# Side-chain replacements in a nanobody against UPF0102 protein Niako_0418

Target, UPF0102 protein Niako_0418: MSYQHHDTGKKGEDMAVDYLQQQRFTILDRNWRYARFEVDVIASRDQVLHIIEVKTRTNLLFGYPEESVSKKKINSMIRSADAYMRKNPQWRQVQFNILSITLLKDQPPEFFFIEDVYL

Starting nanobody (VHH): QVQLQESGGGLVQPGGSLRLSCAASGFQFNRLAMSWVRQAPGKGLEVVSDIAPFGYAKYYADSVRGRFTISRDNAKNTLYLQMNSLKPEDTAVYYCAKPGDGGLDELDYYRGPGTQVTVSS

Here is the predicted structure of the unmutated complex.
């Protein structure tokens, strides 16, 4: 039984946090959960709350169009944003971002950060 | 360039209802928590209600809880306040407010010119 998916996800999350800190984000929460909703990373920069979806992949089998965020994930992100801001009312403005991380053997990680995604 | 325009106020008898609207432009409405604030004659500003950017989390002052309902339509950049079971103490100018760009000051916000609500026999 293989747990490589689980290990890759944790490694990707740690890399995401390191990358975001290098981009001068302050990490507020990781894997934040509210009811059935979950957000990968919650961070702040310049007094704006950032909700960040982290995508990690370990192969290049896709010649496909860029993956979109699923409707269920979008709902999870907006519900979590509203709930977090209610519990932490100092946050009055929110932005949604996607961080894509490609991890290939014997190659450095590649980061692709899409800021200010419209939901 | 920020514009907030309230409407829907008027004169109403106690127990009546009004629905306020606020048309917003010049900023990305769906990224901001929005508020209704009011100012009764001779009094300071009171936050009546607050709503998170997507409308799933809401706050009400104790004086209006159960009678007022805040809502928003992000496709129309419009904020609403449904006011039911109105009382004379609800008489005030009502303002739609967006957060300002400043620090942590609760009064750092932009608001429209307001709409008068008068509850009187």
């Amino acid at each position: 039984m293989s747990y490589q998916h689980h290990d890759t996800g944790k490694k990707g999350e740690d890399m995401a946090v390191d990358y975001l800190q290098q981009q001068r984000f302050t990490i507020l929460d990781r894997n934040w959960r509210y009811a059935r909703f979950e957000v990968d990373v919650i961070a702040s920069r310049d007094q704006v709350l950032h909700i960040i979806e982290v995508k990690t992949r370990t192969n290049l089998l896709f010649g496909y169009p860029e993956e979109s965020v699923s409707k269920k994930k979008i709902n999870s992100m907006i519900r979590s944003a509203d709930a977090y801001m209610r519990k932490n009312p100092q946050w009055r403005q929110v932005q949604f971002n996607i961080l894509s991380i490609t991890l290939l053997k014997d190659q450095p990680p590649e980061f692709f950060f899409i800021e200010d995604v419209y939901l | 360039q920020v514009q907030l325009q309230e409407s829907g106020g008027g004169l109403v008898q106690p127990g009546g209802s009004l629905r306020l609207s606020c048309a917003a432009s010049g900023f990305q409405f769906n990224r901001l928590a929005m508020s209704w604030v009011r100012q009764a004659p001779g009094k300071g500003l009171e936050v009546v209600s607050d709503i998170a950017p997507f409308g799933y989390a809401k706050y009400y002052a104790d004086s209006v809880r159960g009678r007022f309902t805040i809502s928003r339509d992000n496709a129309k950049n419009t904020l609403y306040l449904q006011m039911n079971s109105l009382k004379p103490e609800d008489t005030a100018v009502y303002y739609c407010a967006k957060p300002g760009d400043g620090g942590l000051d609760e009064l750092d916000y932009y608001r429209g010119p307001g709409t008068q609500v008068t509850v009187s026999s």

The site combines a helical face of the target, including I78, R79, D82, M85 and R86, with a loop and strand running from Q90 to F96. The binder's CDR2 lies against the helix, its CDR1 forms backbone hydrogen bonds with target R92 and V94, and its CDR3 residue P99 rests on target R92.

Numbering is sequential along each chain rather than by an antibody scheme, and residues belong to the binder unless assigned to the target. All structures and binding effects are computed predictions, presumably reasonable but not measured. Each step is compared with the current lead, initially the starting nanobody.

## CDR2 and the helical face

In step 1, G55->K is predicted to be highly detrimental to binding. G55 forms a backbone hydrogen bond with target D82, whereas the lysine variant cannot be placed reliably on the target. Although lysine complements the charge of aspartate, the loop probably needs the compactness or backbone freedom of glycine here.

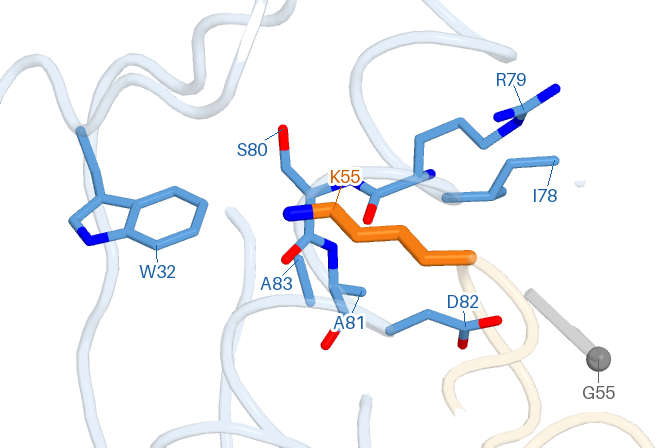
G55->K on the earlier design's pose near target I78, R79 and D82, with the old side chain gray, the new one orange and target residues blue. Dashes in these pictures mark polar contacts in a single prediction; only those that persist from model to model count as bonds in the text.

Step 2 makes the replacement Y56->W, and the computed consequence for complex formation is a large loss. Y56 lies against target I78, R79 and D82 and hydrogen-bonds to D82 through its backbone. No dependable binding mode emerges with tryptophan, suggesting that aromatic character alone is insufficient and that ring shape or size matters.

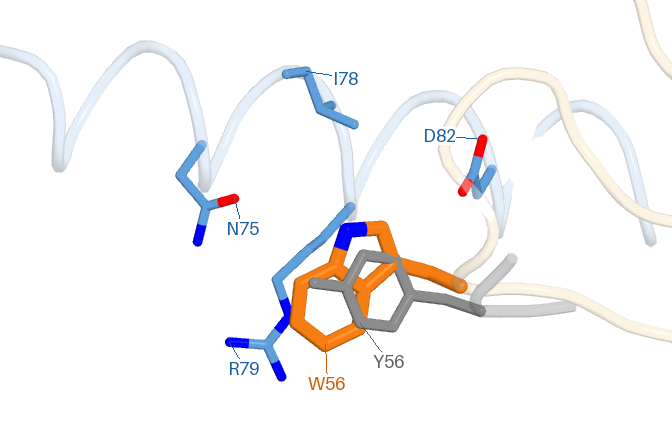
Y56->W beside target N75, I78, R79 and D82.

Carrying P53->R in step 3, the modelled complex appears far less stable than that of the current lead. Proline sits against the nonpolar target residues M85 and V94; with arginine, the binder's position becomes uncertain. A long, charged side chain plausibly suits this patch poorly, and the loop also gives up the restraint of the proline ring.

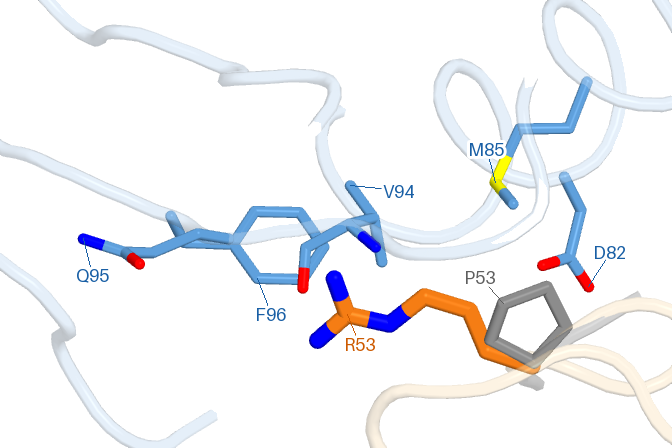
P53->R superposed on the earlier pose, with target D82, M85, V94 and F96.

Step 4 evaluates Y56->G, and the predicted verdict is a heavy loss. Glycine removes the ring that covers target I78 and R79, and no convincing complex results. Because glycine could in principle retain the backbone bond to target D82, the side chain itself seems to matter, although added flexibility may contribute.

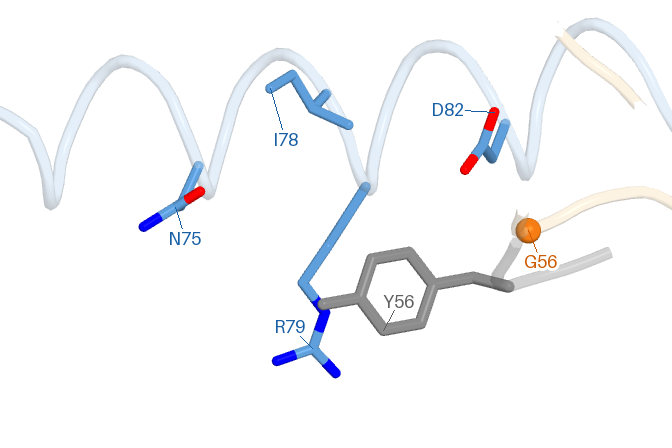
Y56->G with target N75, I78, R79 and D82.

The Y56->R variant of step 5 is expected to be a much weaker binder than the current lead. The tyrosine contacts along the helix give way to an unresolved arrangement. Arginine might pair with target D82, but it would also lie near the like-charged target R79, and its flexible chain is probably a poor substitute for a phenol ring.

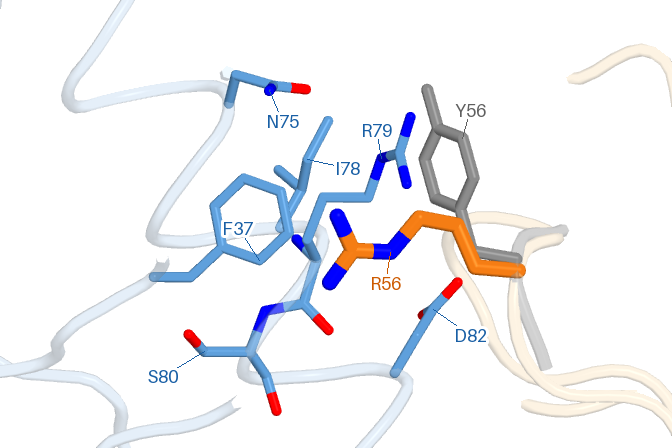
Y56->R placed on the earlier pose, among target N75, I78, R79 and D82.

Applied in step 6, F54->Y is predicted to impair binding severely. F54 nestles against target I78, D82 and F96, with a backbone hydrogen bond to D82, while the variant has no well-defined placement. Tyrosine adds only a hydroxyl, which suggests a closely fitted, largely nonpolar space with little tolerance for a polar tip.

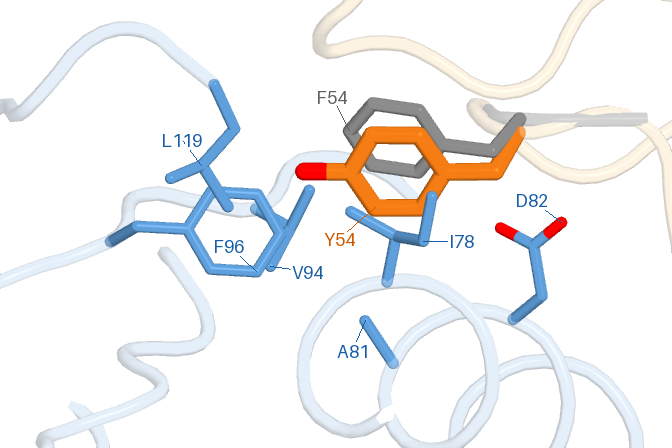
F54->Y overlaid on the earlier pose, with target I78, D82, V94 and F96.

For Y56->S in step 7, the modelled effect on complex formation is a large loss. Serine keeps a hydroxyl but cannot span the surface that tyrosine covers on target I78, R79 and D82, and the binder finds no reliable orientation. A hydroxyl without the ring is apparently not enough.

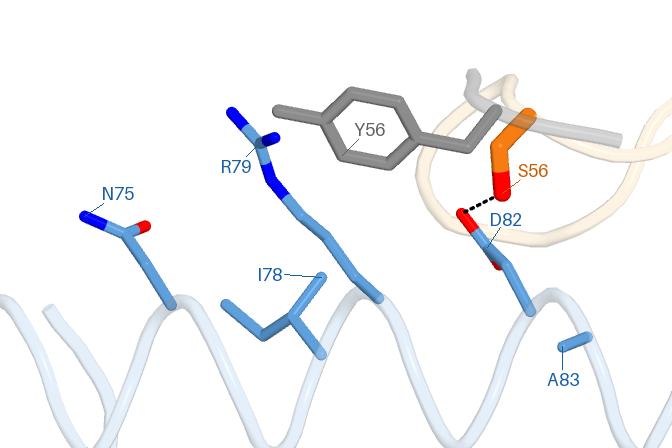
Y56->S alongside target N75, I78, R79, D82 and A83.

## Salt bridges to target R92 and D116

With D50->I in step 8, the computed complex looks much less stable than that of the current lead. D50 forms a salt bridge with target R92, a residue also held by A33, S35 and P99. Isoleucine leaves the docking uncertain, presumably because this surrounded arginine loses its countercharge.

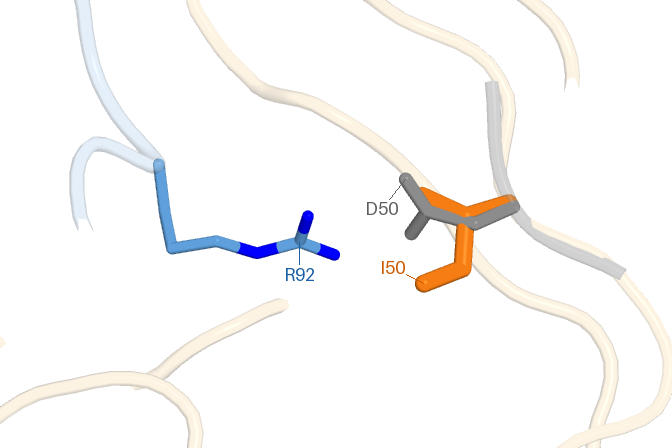
D50->I on the earlier pose, next to target R92.

Step 9 tests R31->L, and the prediction is a steep loss. R31 makes both a main-chain hydrogen bond with target V94 and a salt bridge with target D116. Leucine could supply only the former, and the variant yields no trustworthy arrangement, pointing to a role for the arginine side chain.

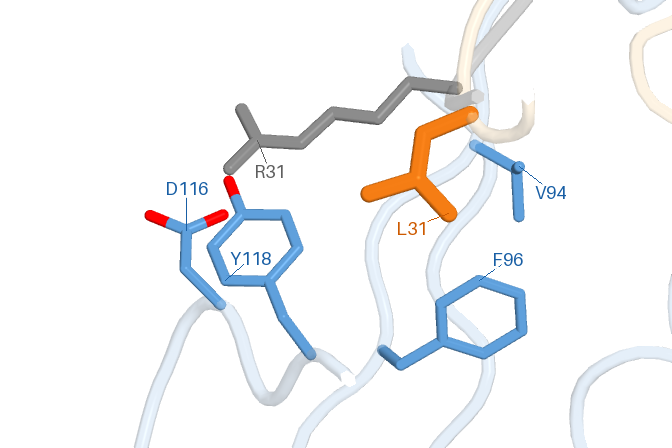
R31->L with target V94, F96, D116 and Y118.

Built from the current lead in step 10, the R31->K variant is predicted to bind far more weakly. Lysine preserves the positive charge that pairs with target D116, yet the complex is no longer well defined. The longer reach of arginine, or the hydrogen-bonding geometry of its flat guanidinium group, may be needed as well as the charge.

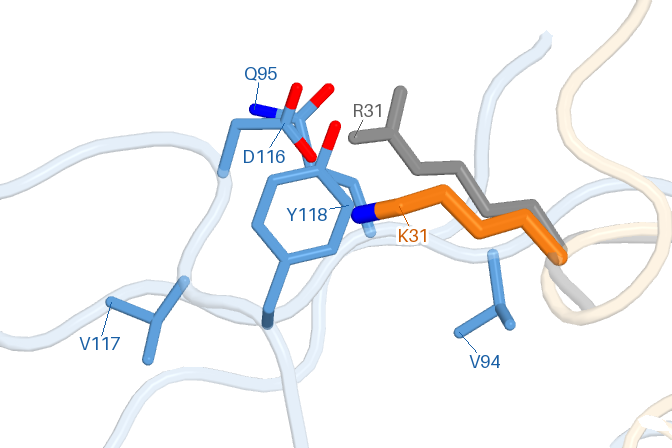
R31->K superposed on the earlier pose, near target V94, Q95, D116 and Y118.

## CDR1 and CDR2 across the helix and strand

In step 11, K58->T is predicted to benefit binding. K58 only grazes target R86, whereas T58 forms a backbone hydrogen bond with it. Removing a positive charge near this arginine may allow a closer approach, and the β-branched threonine may help orient the main chain. The variant becomes the current lead.

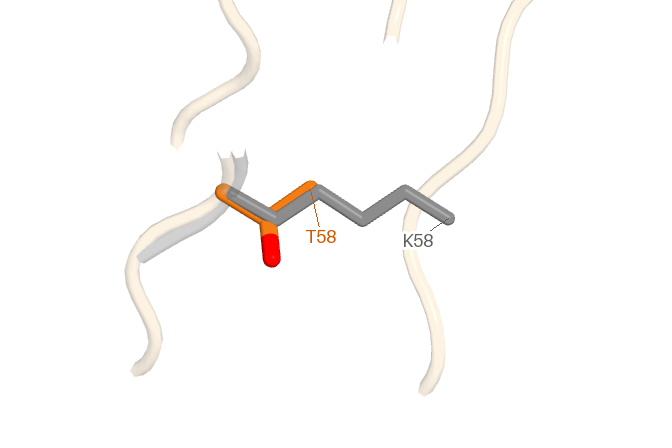
K58->T, with no target residue near enough to be drawn.

Step 12 adds L32->F, and the computed consequence for complex formation is a gain. Both side chains rest against target Q93, so the contact partner is unchanged. The ring plausibly offers a broader surface to the glutamine, between the backbone bonds made by R31 and A33. F32 is carried forward together with T58.

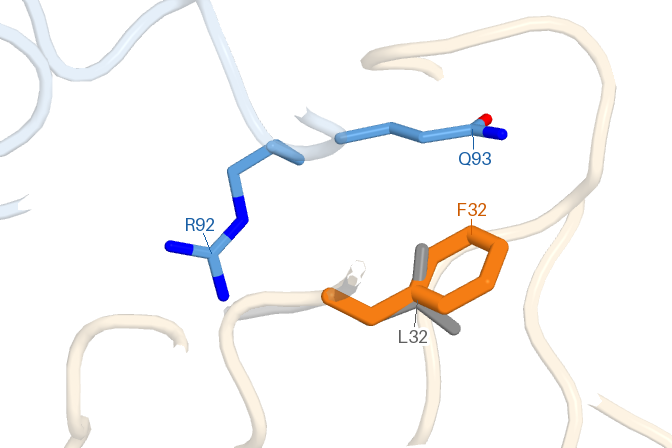
L32->F beside target R92 and Q93.

Carrying A57->I in step 13, the modelled complex appears far less stable than that of the current lead. Alanine fits against target D82 and R86, a helical turn apart, while the isoleucine variant has no assured position. A branched side chain probably crowds a spot where the loop runs close to the helix.

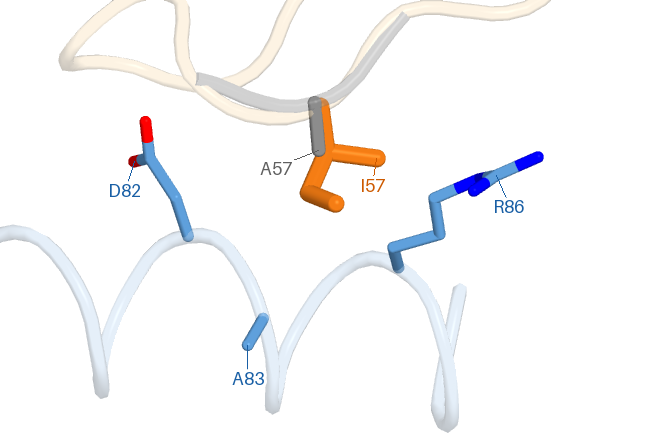
A57->I placed on the earlier pose, with target D82, A83 and R86.

Step 14 examines Y56->N, and the predicted verdict is a large loss. The tyrosine packing on target I78, R79 and D82 is replaced by no clear binding mode. Asparagine thus joins tryptophan, glycine, arginine and serine, consistent with a surface that matches the particular size and shape of tyrosine.

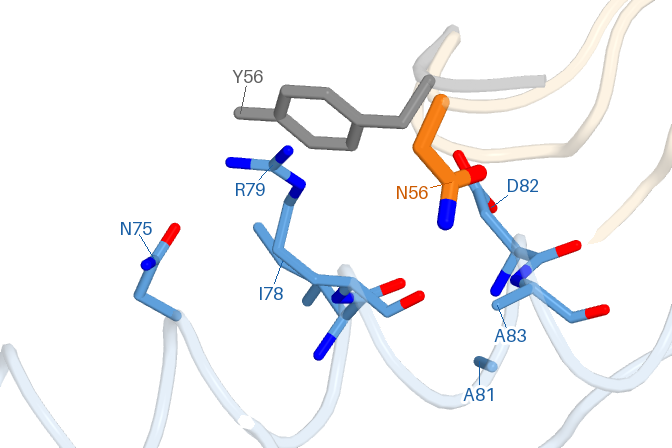
Y56->N overlaid on the earlier pose, among target N75, I78, R79 and D82.

The P53->A variant of step 15 is expected to bind much more weakly than the current lead. Alanine is small and nonpolar, yet putting it in place of the proline that touches target M85 and V94 leaves the complex unresolved. Excess bulk or charge therefore cannot be the whole explanation at this position; the ring itself seems important.

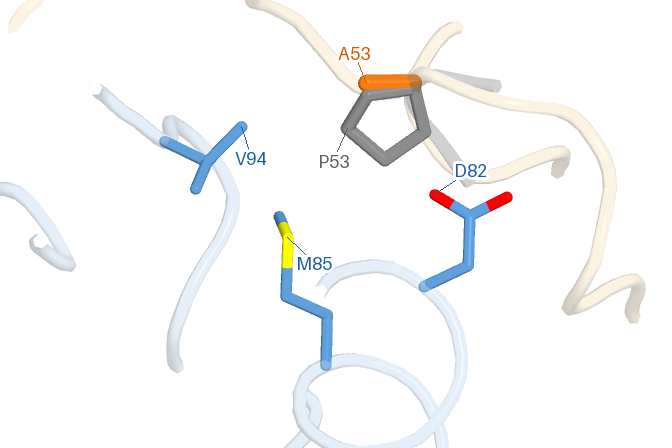
P53->A on the earlier pose, with target D82, M85 and V94.

Applied in step 16, P53->G is predicted to be strongly detrimental. Glycine offers no side chain to target M85 and V94, and the binder cannot be positioned with confidence. As with arginine and alanine, the result fits a proline that both fills the nonpolar patch and shapes the turn presenting F54, G55 and Y56.

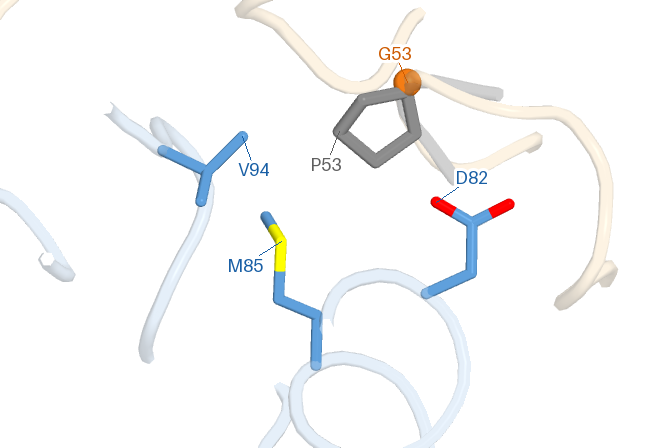
P53->G superposed on the earlier pose, near target D82, M85 and V94.

## CDR3 and the aromatic contacts of CDR2

For L104->W in step 17, the computed effect on complex formation is a large loss. In the current lead, L104 leans on target loop residues Q90 and W91, whereas W104 makes no persistent contact with the target. The indole may be too large to settle where leucine does, so its extra hydrophobic surface goes unused.

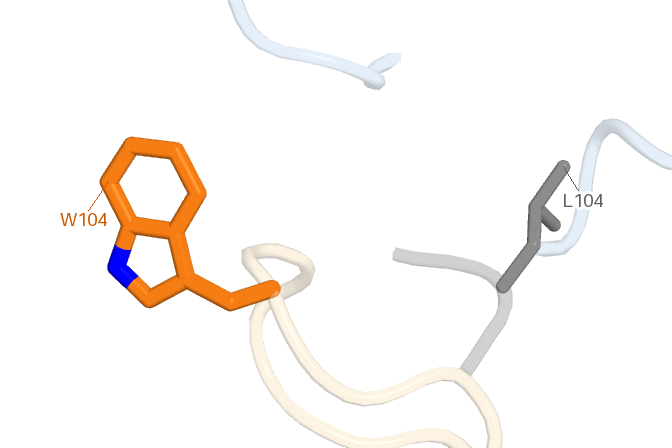
L104->W with the old binder laid onto the new pose and no target residue close enough to be drawn.

With G103->S in step 18, the modelled complex appears more stable than that of the current lead. Serine, like glycine, only brushes target Q47, but neighbouring G102 gains a backbone hydrogen bond to target Q93. The benefit is probably indirect, with the less flexible residue favoring a loop shape that permits this bond. S103 joins T58 and F32 in the current lead.

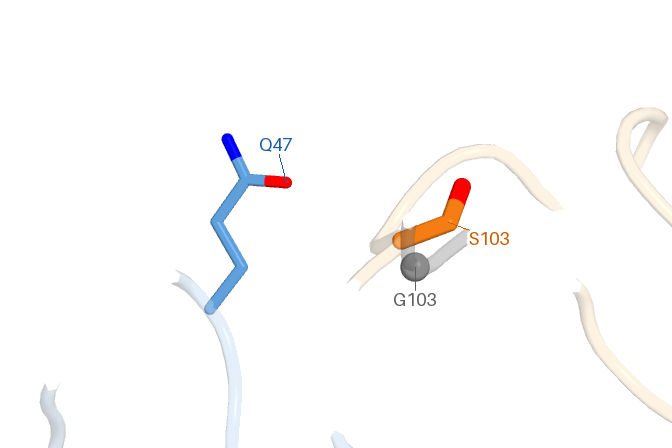
G103->S next to target Q47.

Step 19 assesses F54->A, and the prediction is a heavy loss. Alanine keeps the backbone hydrogen bond to target D82 but gives up the ring's packing against target I78, D82 and F96. Elsewhere, Y56 loses contact with target I78, and the bond from G102 to target Q93 disappears. Taken with the tyrosine variant, this suggests that a closely fitting phenyl ring helps seat the wider interface.

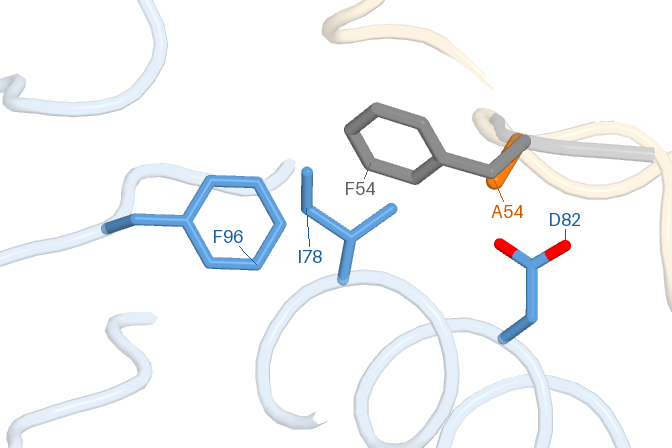
F54->A with target I78, D82 and F96.

## The assembled interface

The best design of the series carries L32->F/K58->T/G103->S. It is predicted to bind far better than the starting nanobody, and its interface is modelled with confidence.

Final nanobody: QVQLQESGGGLVQPGGSLRLSCAASGFQFNRFAMSWVRQAPGKGLEVVSDIAPFGYATYYADSVRGRFTISRDNAKNTLYLQMNSLKPEDTAVYYCAKPGDGSLDELDYYRGPGTQVTVSS

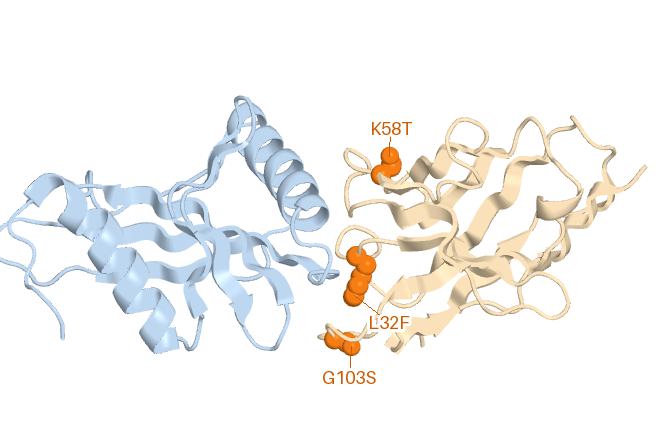
The whole final complex, with the target pale blue, the binder pale orange and side chains that differ from the start as orange spheres.

The predictions favor a compact CDR2 turn whose backbone at positions 54 to 56 hydrogen-bonds to target D82. Its preferred residues are proline at 53 against target M85 and V94, phenylalanine at 54 against target I78 and F96, glycine at 55, tyrosine at 56 along the helix, and a small alanine at 57. Salt bridges from D50 to target R92 and from R31 to target D116 accompany the backbone pairing of CDR1.

Around this core, the predictions favor threonine over lysine at 58 near target R86, phenylalanine at 32 against target Q93, serine at 103, and leucine at 104 beside target W91. They argue against adding bulk at 55, 57 or 104, removing the charge at 50, or giving up the rings at 53, 54 and 56. Even the conservative replacements R31->K, F54->Y and Y56->W are best avoided, since each carries a large predicted cost.